Sequence changes in a nanobody designed against a DUF3135 protein

The target was a DUF3135 domain-containing protein from Idiomarinaceae: MNQPYYPVRNRRPQRERKPKPENLSYFEQAFSCLKQAPERIEILRENLAHYQQKKHLPKSAKAAITRFEYLLAVTEDPEEMERRVMEDSYEGRKFRQMPLLLKGLCPE

The starting nanobody, numbered sequentially along its chain, was: EVQLQASGGGLVQAGGSLRLSCAASRSDLEILRWGWYRQAPGKQRELVASISITGRTLYPDSVKGRFAISRDNAENTVYLQMNSLKPEDTAVYYCNTRIPFGEEFWGQGTQVTVSS

Structure prediction before any mutation:
């Protein structure tokens, strides 16, 4: 079991842009707006439809899109959606990789 | 810059029908949703129909079964077929469109008056 030695592989792990505390605030506000006006869930569906037509998306964006598609297939309850997306877990972090999916849920 | 031109309104007797249409001035928009709204004097604007890019439609109970929304993507046009009209349907009818991220454009409206 011998692998070639790679003495120089300048492959720095690209620092993923994880949600910071202010990004969590962004998601909290988006779900607050959705709870206040649940019909705005259609904007989330529209944003998903927009991105489903894109051929070249980062893997992290595709992972988030797939998760939101599944989430919307099993629930439309904004409280349940917020719980899943905001979970301090691997799955919650995957949901949060594409904040643009929630853009437009809040006025302004 | 983006204009939505609504037409087809008018005066009609109760029980009658009207067909509204609304066309967008630009063909380069990614229109994800068309909507028809109405507003009677002294009342809040309310949704009467919407249709998504996937063809999903929504109607409030007050018009369900009487109104039908459809879209023609090639002509950038949305239609509202209104049947079995009632005096309570009297309002200014507005079309709107939505592009990604909730951005909306509104038409100037067309008057529908239903006499008893």
């Amino acid at each position: 079991m011998n692998q070639p030695y790679y003495p120089v592989r300048n492959r720095r792990p690209q620092r993923e842009r994880k949600p910071k505390p202010e990004n969590l605030s962004y998601f909290e506000q988006a779900f607050s707006c959705l709870k206040q006006a649940p019909e705005r869930i259609e904007i989330l569906r529209e944003n998903l439809a927009h991105y489903q037509q894109k051929k070249h998306l980062p893997k992290s964006a595709k992972a988030a899109i797939t998760r939101f598609e599944y989430l919307l297939a099993v629930t439309e309850d904004p409280e349940e959606m917020e719980r899943r997306v905001m979970e301090d877990s691997y799955e919650g972090r995957k949901f949060r990789q594409m904040p643009l999916l929630l853009k437009g849920l809040c006025p302004e | 810059e983006v204009q939505l031109q609504a037409s087809g309104g008018g005066l009609v007797q109760a029980g009658g029908s009207l067909r509204l249409s609304c066309a967008a001035s630009r063909s380069d928009l990614e229109i994800l949703r068309w909507g028809w709204y109405r507003q009677a004097p002294g009342k809040q604007r309310e949704l009467v129909a919407s249709i998504s890019i996937t063809g999903r439609t929504l109607y409030p109970d007050s018009v369900k079964g009487r109104f039908a929304i459809s879209r023609d993507n090639a002509e950038n046009t949305v239609y509202l077929q209104m049947n079995s009209l009632k005096p309570e349907d009297t309002a200014v009818y507005y079309c709107n469109t939505r592009i990604p991220f909730g951005e909306e454009f509104w038409g100037q409206g067309t008057q529908v008056t239903v006499s008893s």

All structures and binding effects described here were computed rather than measured.

In round 1, L29Y, E30I, I99V and P100A together made predicted binding stronger. In CDR1, Glu30 had hydrogen-bonded to target His50, whereas Ile30 lay against target Gln53. In CDR3, Ala100 kept the contact that proline had made with His50. Binder positions 29 and 99 had no stable contact before or after. No single change could be credited, and all four entered the parent sequence.

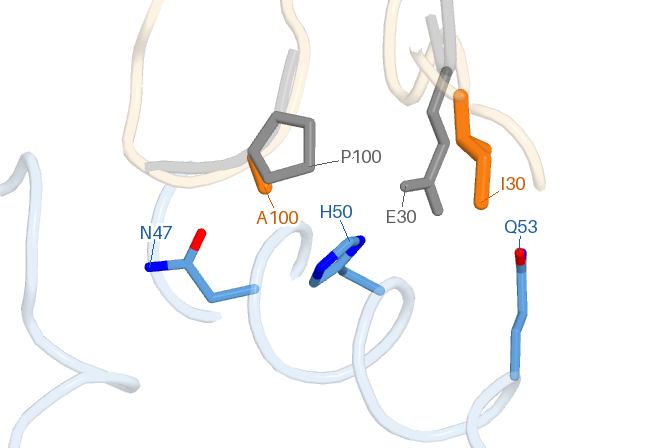
E30I and P100A near target Asn47, His50 and Gln53, with old side chains gray, new ones orange and target residues blue. Dashes in these pictures mark polar contacts in a single prediction; only those that persist from model to model count as bonds in the text.

Round 2 tested L32F, which was predicted to be roughly neutral and was not kept. Leu32 in CDR1 had rested on Glu46 and His50 of a target helix, and phenylalanine retained both and reached Ala49. The site apparently accommodated a larger hydrophobic side chain without rewarding it.

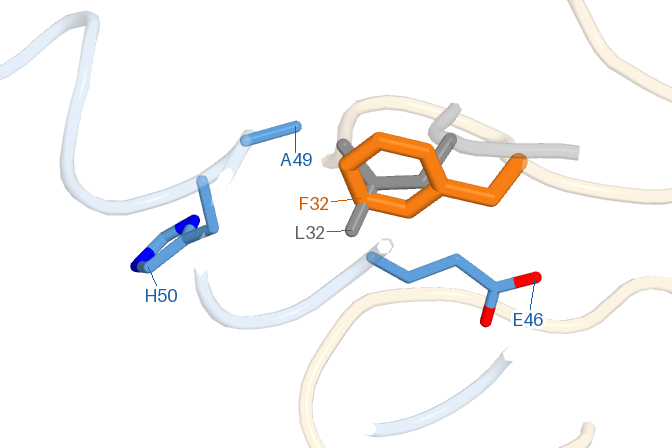
L32F beside target Glu46, Ala49 and His50.

In round 3, the binder with R98F and G102F was a far weaker predicted hit than the parent sequence and could not be placed reliably. In CDR3, Arg98 had packed against target Ile43 and formed a salt bridge with Glu46, while Gly102 had grazed the target. Lost charge or added bulk could have been responsible.

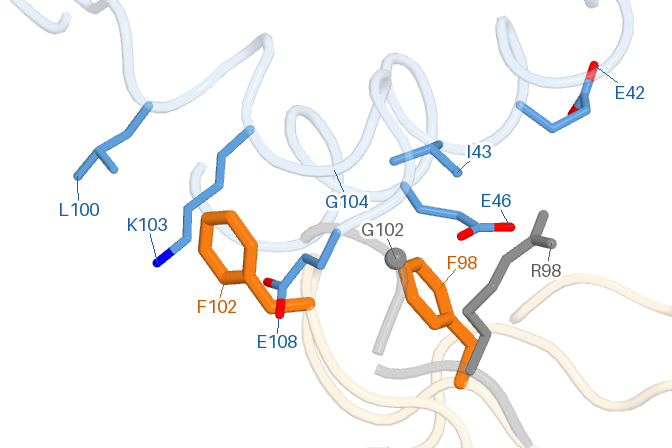
R98F and G102F overlaid on the parent pose, with target Glu42, Ile43, Glu46, Leu100, Lys103 and Gly104.

Round 4 introduced I30H and R56H: no appreciable change in predicted binding. His30 stayed against target Gln53 and added a hydrogen bond to it. In CDR2, His56 lost arginine's salt bridge to target Glu42 but also its proximity to the like-charged target Arg45. These effects may have offset one another, and neither change was kept.

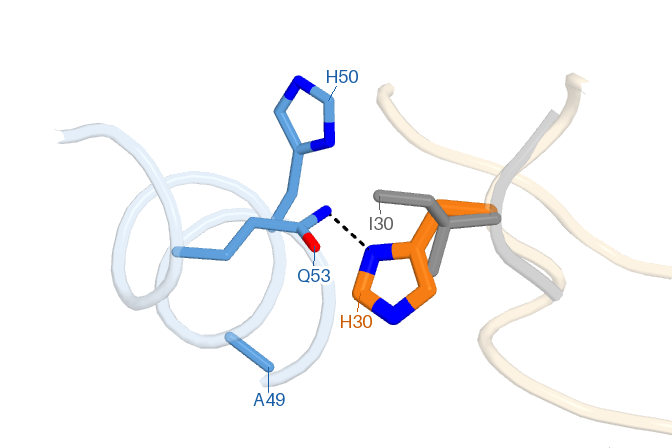
I30H beside target Ala49, His50 and Gln53.

In round 5, I30F, I53V, R98A and G102A made predicted binding much weaker, leaving no well-defined pose. Binder Ile30 had rested on target Gln53, while binder Ile53 and Gly102 had made only glancing contacts. Losing the bridge from Arg98 to target Glu46 was a plausible cause, although this round did not isolate it.

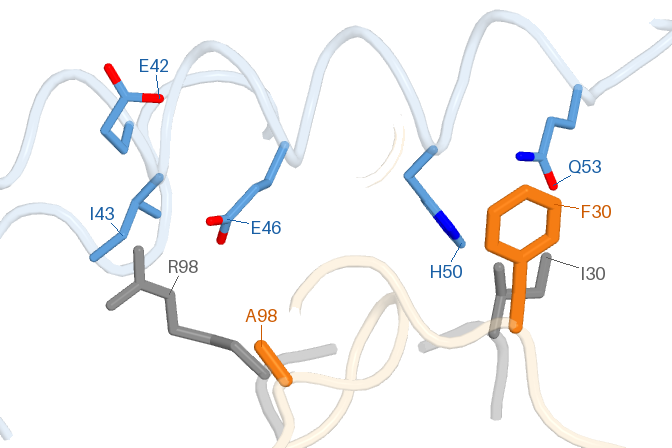
I30F and R98A overlaid on the parent pose, with target Glu42, Ile43, Glu46, His50 and Gln53.

Round 6 tested R33Y, which was expected to give a far worse binder. Arg33 in CDR1 had lain against target Glu46 and formed a salt bridge with it. The variant had no reliable placement, suggesting that a neutral ring, even with a hydroxyl group, could not replace the charge pair.

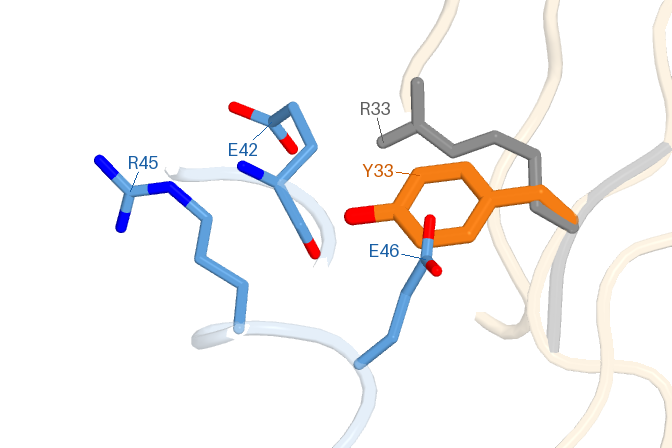
R33Y overlaid on the parent pose, with target Glu42, Arg45 and Glu46.

In round 7, the binder with E103L was a stronger predicted hit than the parent sequence, and the change was carried forward. Neither residue at this CDR3 position touched the target consistently, so contacts did not explain the gain. Removing a negative charge may have helped the binder approach an acidic surface.

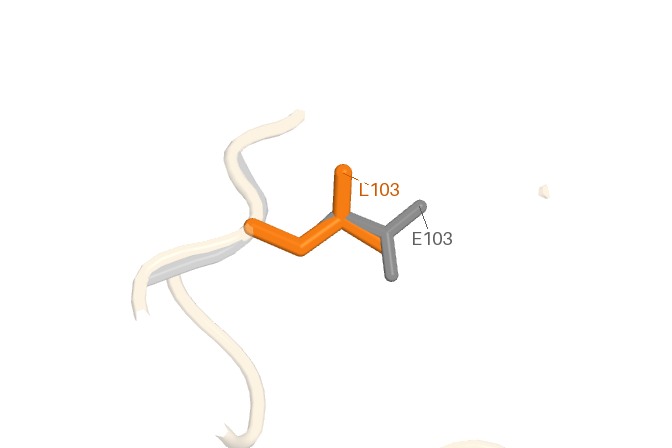
E103L, with no target residue near enough to be drawn.

Round 8 introduced I30E and W34M: a better predicted binder, which became the parent sequence. The restored Glu30 only brushed target His50 and Gln53, giving up isoleucine's packing against Gln53, and binder position 34 had no persistent contact in either form. The neighboring Arg33, however, now packed against target Glu42 and formed a salt bridge with it as well as with Glu46. A small adjustment of CDR1 may have allowed this, but it could not be assigned to either change alone.

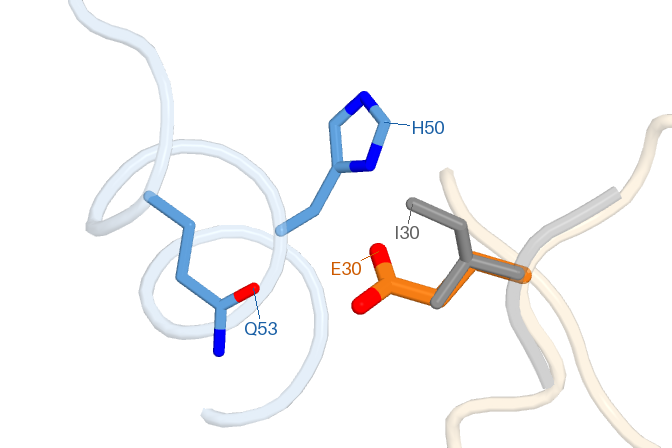
I30E beside target His50 and Gln53.

In round 9, R98Y made predicted binding much weaker, and the pose became uncertain. This change isolated Arg98, which had contacted target Ile43 and Glu46. Tyrosine could in principle cover the isoleucine but could not balance the glutamate's charge, so arginine probably suited the site by doing both.

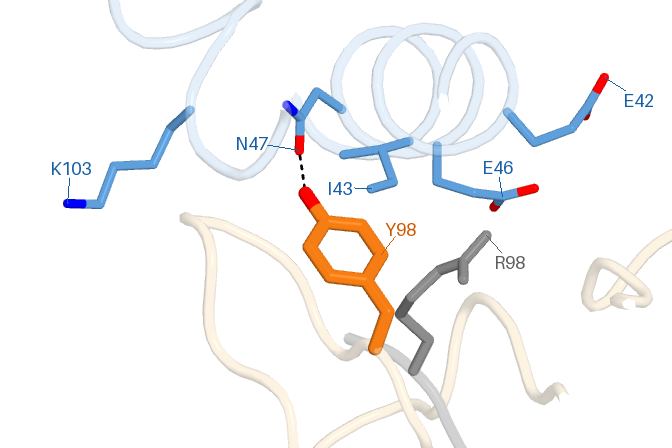
R98Y near target Glu42, Ile43, Glu46, Asn47 and Lys103.

Round 10 tested R33L, which was modelled as a far worse binder with no dependable pose. Leucine offered a hydrophobic surface but could not reproduce arginine's salt bridges to target Glu42 and Glu46. Together with the tyrosine result, this suggested a need for a long, positively charged side chain.

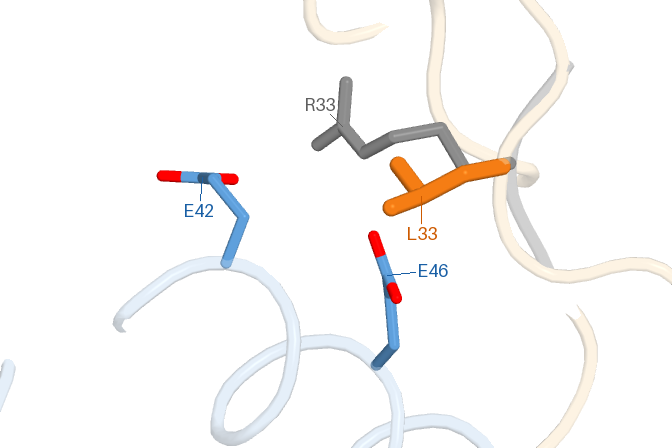
R33L overlaid on the parent pose, with target Glu42 and Glu46.

In round 11, the binder with R33K, R98F, A100Y and F101N was a far weaker predicted hit than the parent sequence, and its placement was unresolved. Besides replacing two salt-bridging arginines, the changes enlarged the residue facing target His50 and removed the CDR3 ring that had sat against target Asn47, Tyr51, Leu100 and Lys103. Whether lysine alone could serve at position 33 remained unknown.

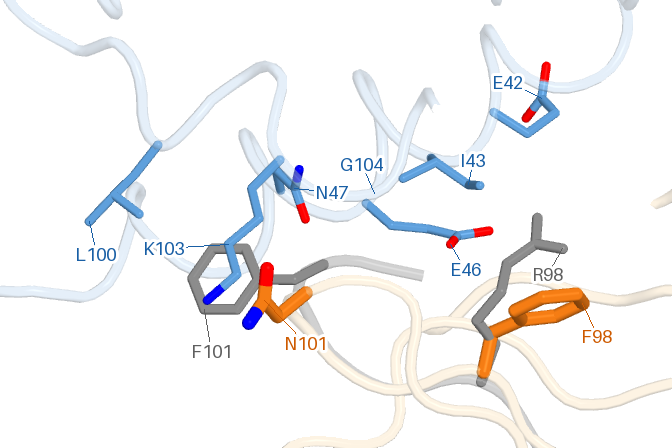
F101N and R98F overlaid on the parent pose, with target Ile43, Glu46, Asn47, Leu100 and Lys103.

Round 12 introduced F101E and G102H: a much worse predicted binder, without a credible pose. Phe101 had combined its ring contacts with a backbone hydrogen bond to target Asn47. A carboxylate would probably be poorly suited to the nonpolar surfaces of target Tyr51 and Leu100, while histidine may have crowded the interface or restricted a backbone that glycine had left flexible.

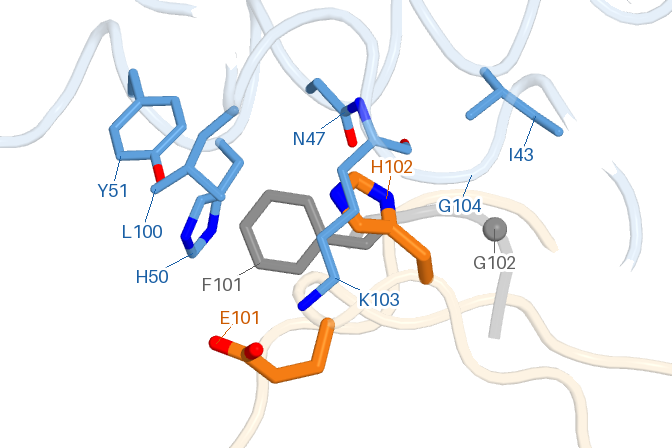
F101E and G102H overlaid on the parent pose, with target Ile43, Asn47, Tyr51, Leu100, Lys103 and Gly104.

In round 13, R56K and L58Y made predicted binding weaker. In the parent sequence, Arg56 now bridged target Glu42 and Glu76 and lay along target Arg45, while binder Leu58 rested on Glu42. Neither replacement held a stable contact. Because lysine preserved the charge, the result suggested that arginine's broader guanidinium group, leucine's fit, or both mattered in CDR2.

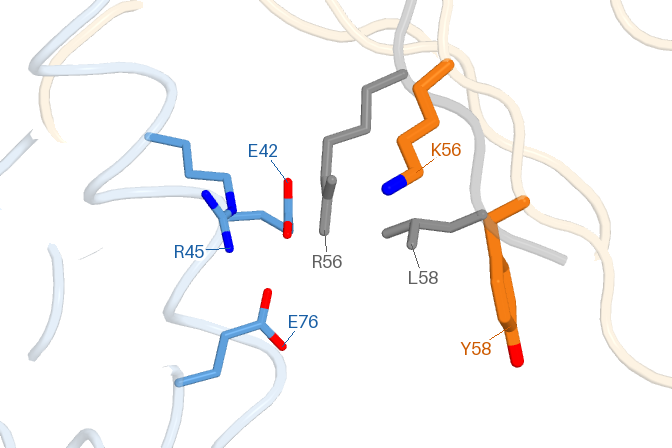
R56K and L58Y near target Glu42, Arg45 and Glu76.

Round 14 tested E30T with F101S, a pair expected to give a far worse binder. No reliable pose emerged. Since Glu30 had only skimmed the target, the likelier cause was that a small, polar serine could not fill the space Phe101 had occupied beside target Tyr51 and Leu100.

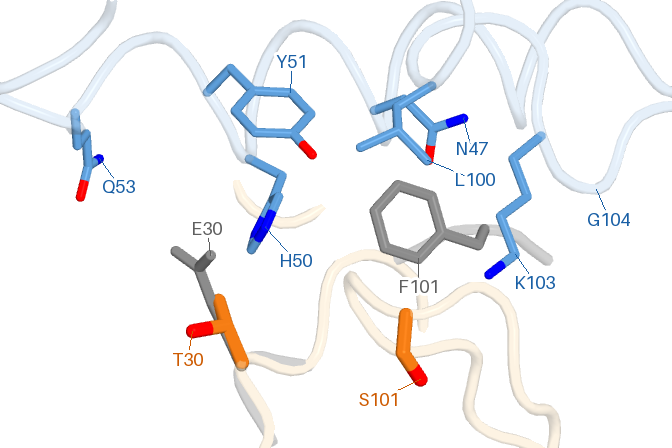
F101S and E30T overlaid on the parent pose, with target Asn47, His50, Tyr51, Gln53, Leu100 and Lys103.

In round 15, the binder with E30D and R56E was a far weaker predicted hit than the parent sequence. Asp30 remained peripheral, but Glu56 lost the bridges to target Glu42 and Glu76, and binder Arg33 and Leu58 no longer packed against Glu42. Repulsion between carboxylates may have pushed CDR2 away from this acidic patch.

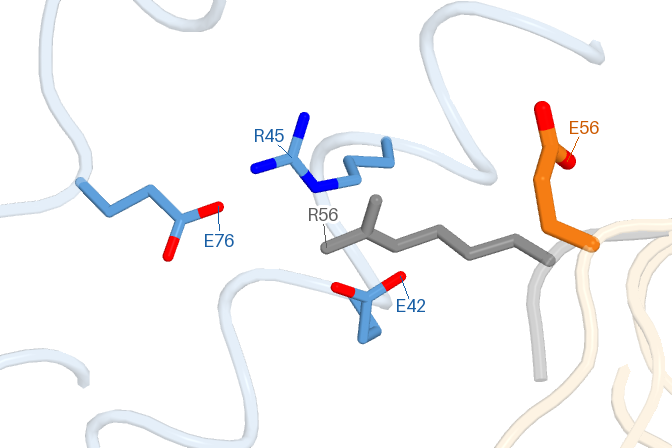
R56E near target Glu42, Arg45 and Glu76.

Round 16 introduced L32G: a much worse predicted binder. Leucine had covered target Glu46 and His50, whereas glycine scarcely reached Glu46. Binder Arg33 also lost its bridge to target Glu42 and its packing against both glutamates. New contacts, including a backbone hydrogen bond from Arg33 to Glu46, did not compensate. Given that phenylalanine had been tolerated, bulk at position 32 probably both filled the interface and helped position Arg33.

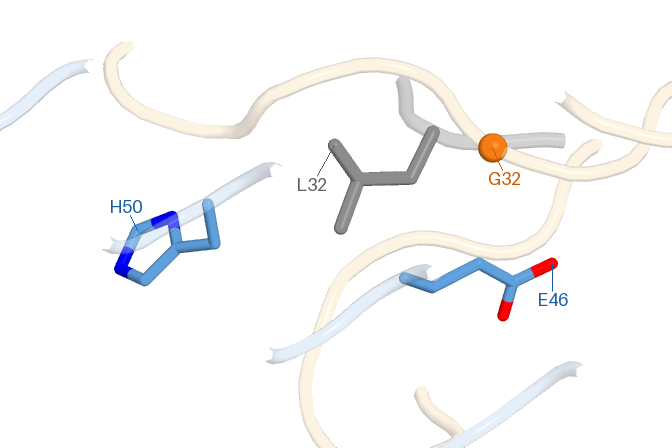
L32G beside target Glu46 and His50.

In round 17, L32R, R33Y, R56F and G102R made predicted binding much weaker, with no settled pose. Aromatic rings replaced two arginines that between them had engaged target Glu42, Glu46 and Glu76, and new arginines at binder positions 32 and 102 did not rescue the design. R33Y had already been damaging alone, and the placement of positive charge appeared to matter more than its total.

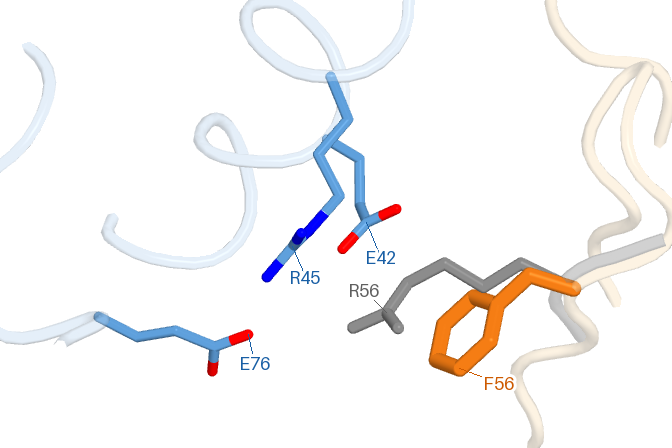
R56F overlaid on the parent pose, with target Glu42, Arg45 and Glu76.

The best design was the one from round 8, which had a confidently modelled interface and was predicted to bind far better than the starting nanobody. It carried L29Y, W34M, I99V, P100A and E103L, with position 30 returned to glutamate.

Its sequence was: EVQLQASGGGLVQAGGSLRLSCAASRSDYEILRMGWYRQAPGKQRELVASISITGRTLYPDSVKGRFAISRDNAENTVYLQMNSLKPEDTAVYYCNTRVAFGLEFWGQGTQVTVSS

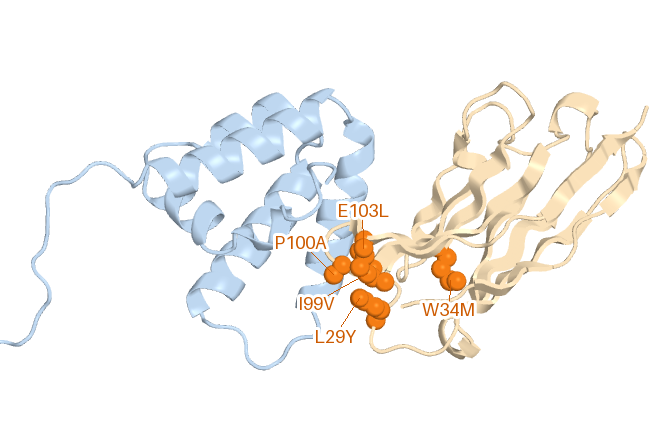
The final complex, with the target pale blue, the binder pale orange and side chains that differ from the start as orange spheres.

Overall, the predictions favored a binder that met the target's acidic patch with arginines: Arg33 at Glu42 and Glu46, Arg98 at Glu46 and the adjacent Ile43, and Arg56 at Glu42 and Glu76, with binder Leu58 alongside. They also favored a bulky hydrophobic residue at binder position 32, against target Glu46 and His50, and phenylalanine at 101, against target Asn47, Tyr51, Leu100 and Lys103. Single changes supported these preferences at positions 32, 33 and 98, whereas those at 56, 58 and 101 were inferred from combined changes. The predicted gains came from altering nearby positions while leaving this core in place. The changes to avoid were neutral or acidic replacements for the arginines in this final interface, glycine at 32, and polar or charged residues at 101.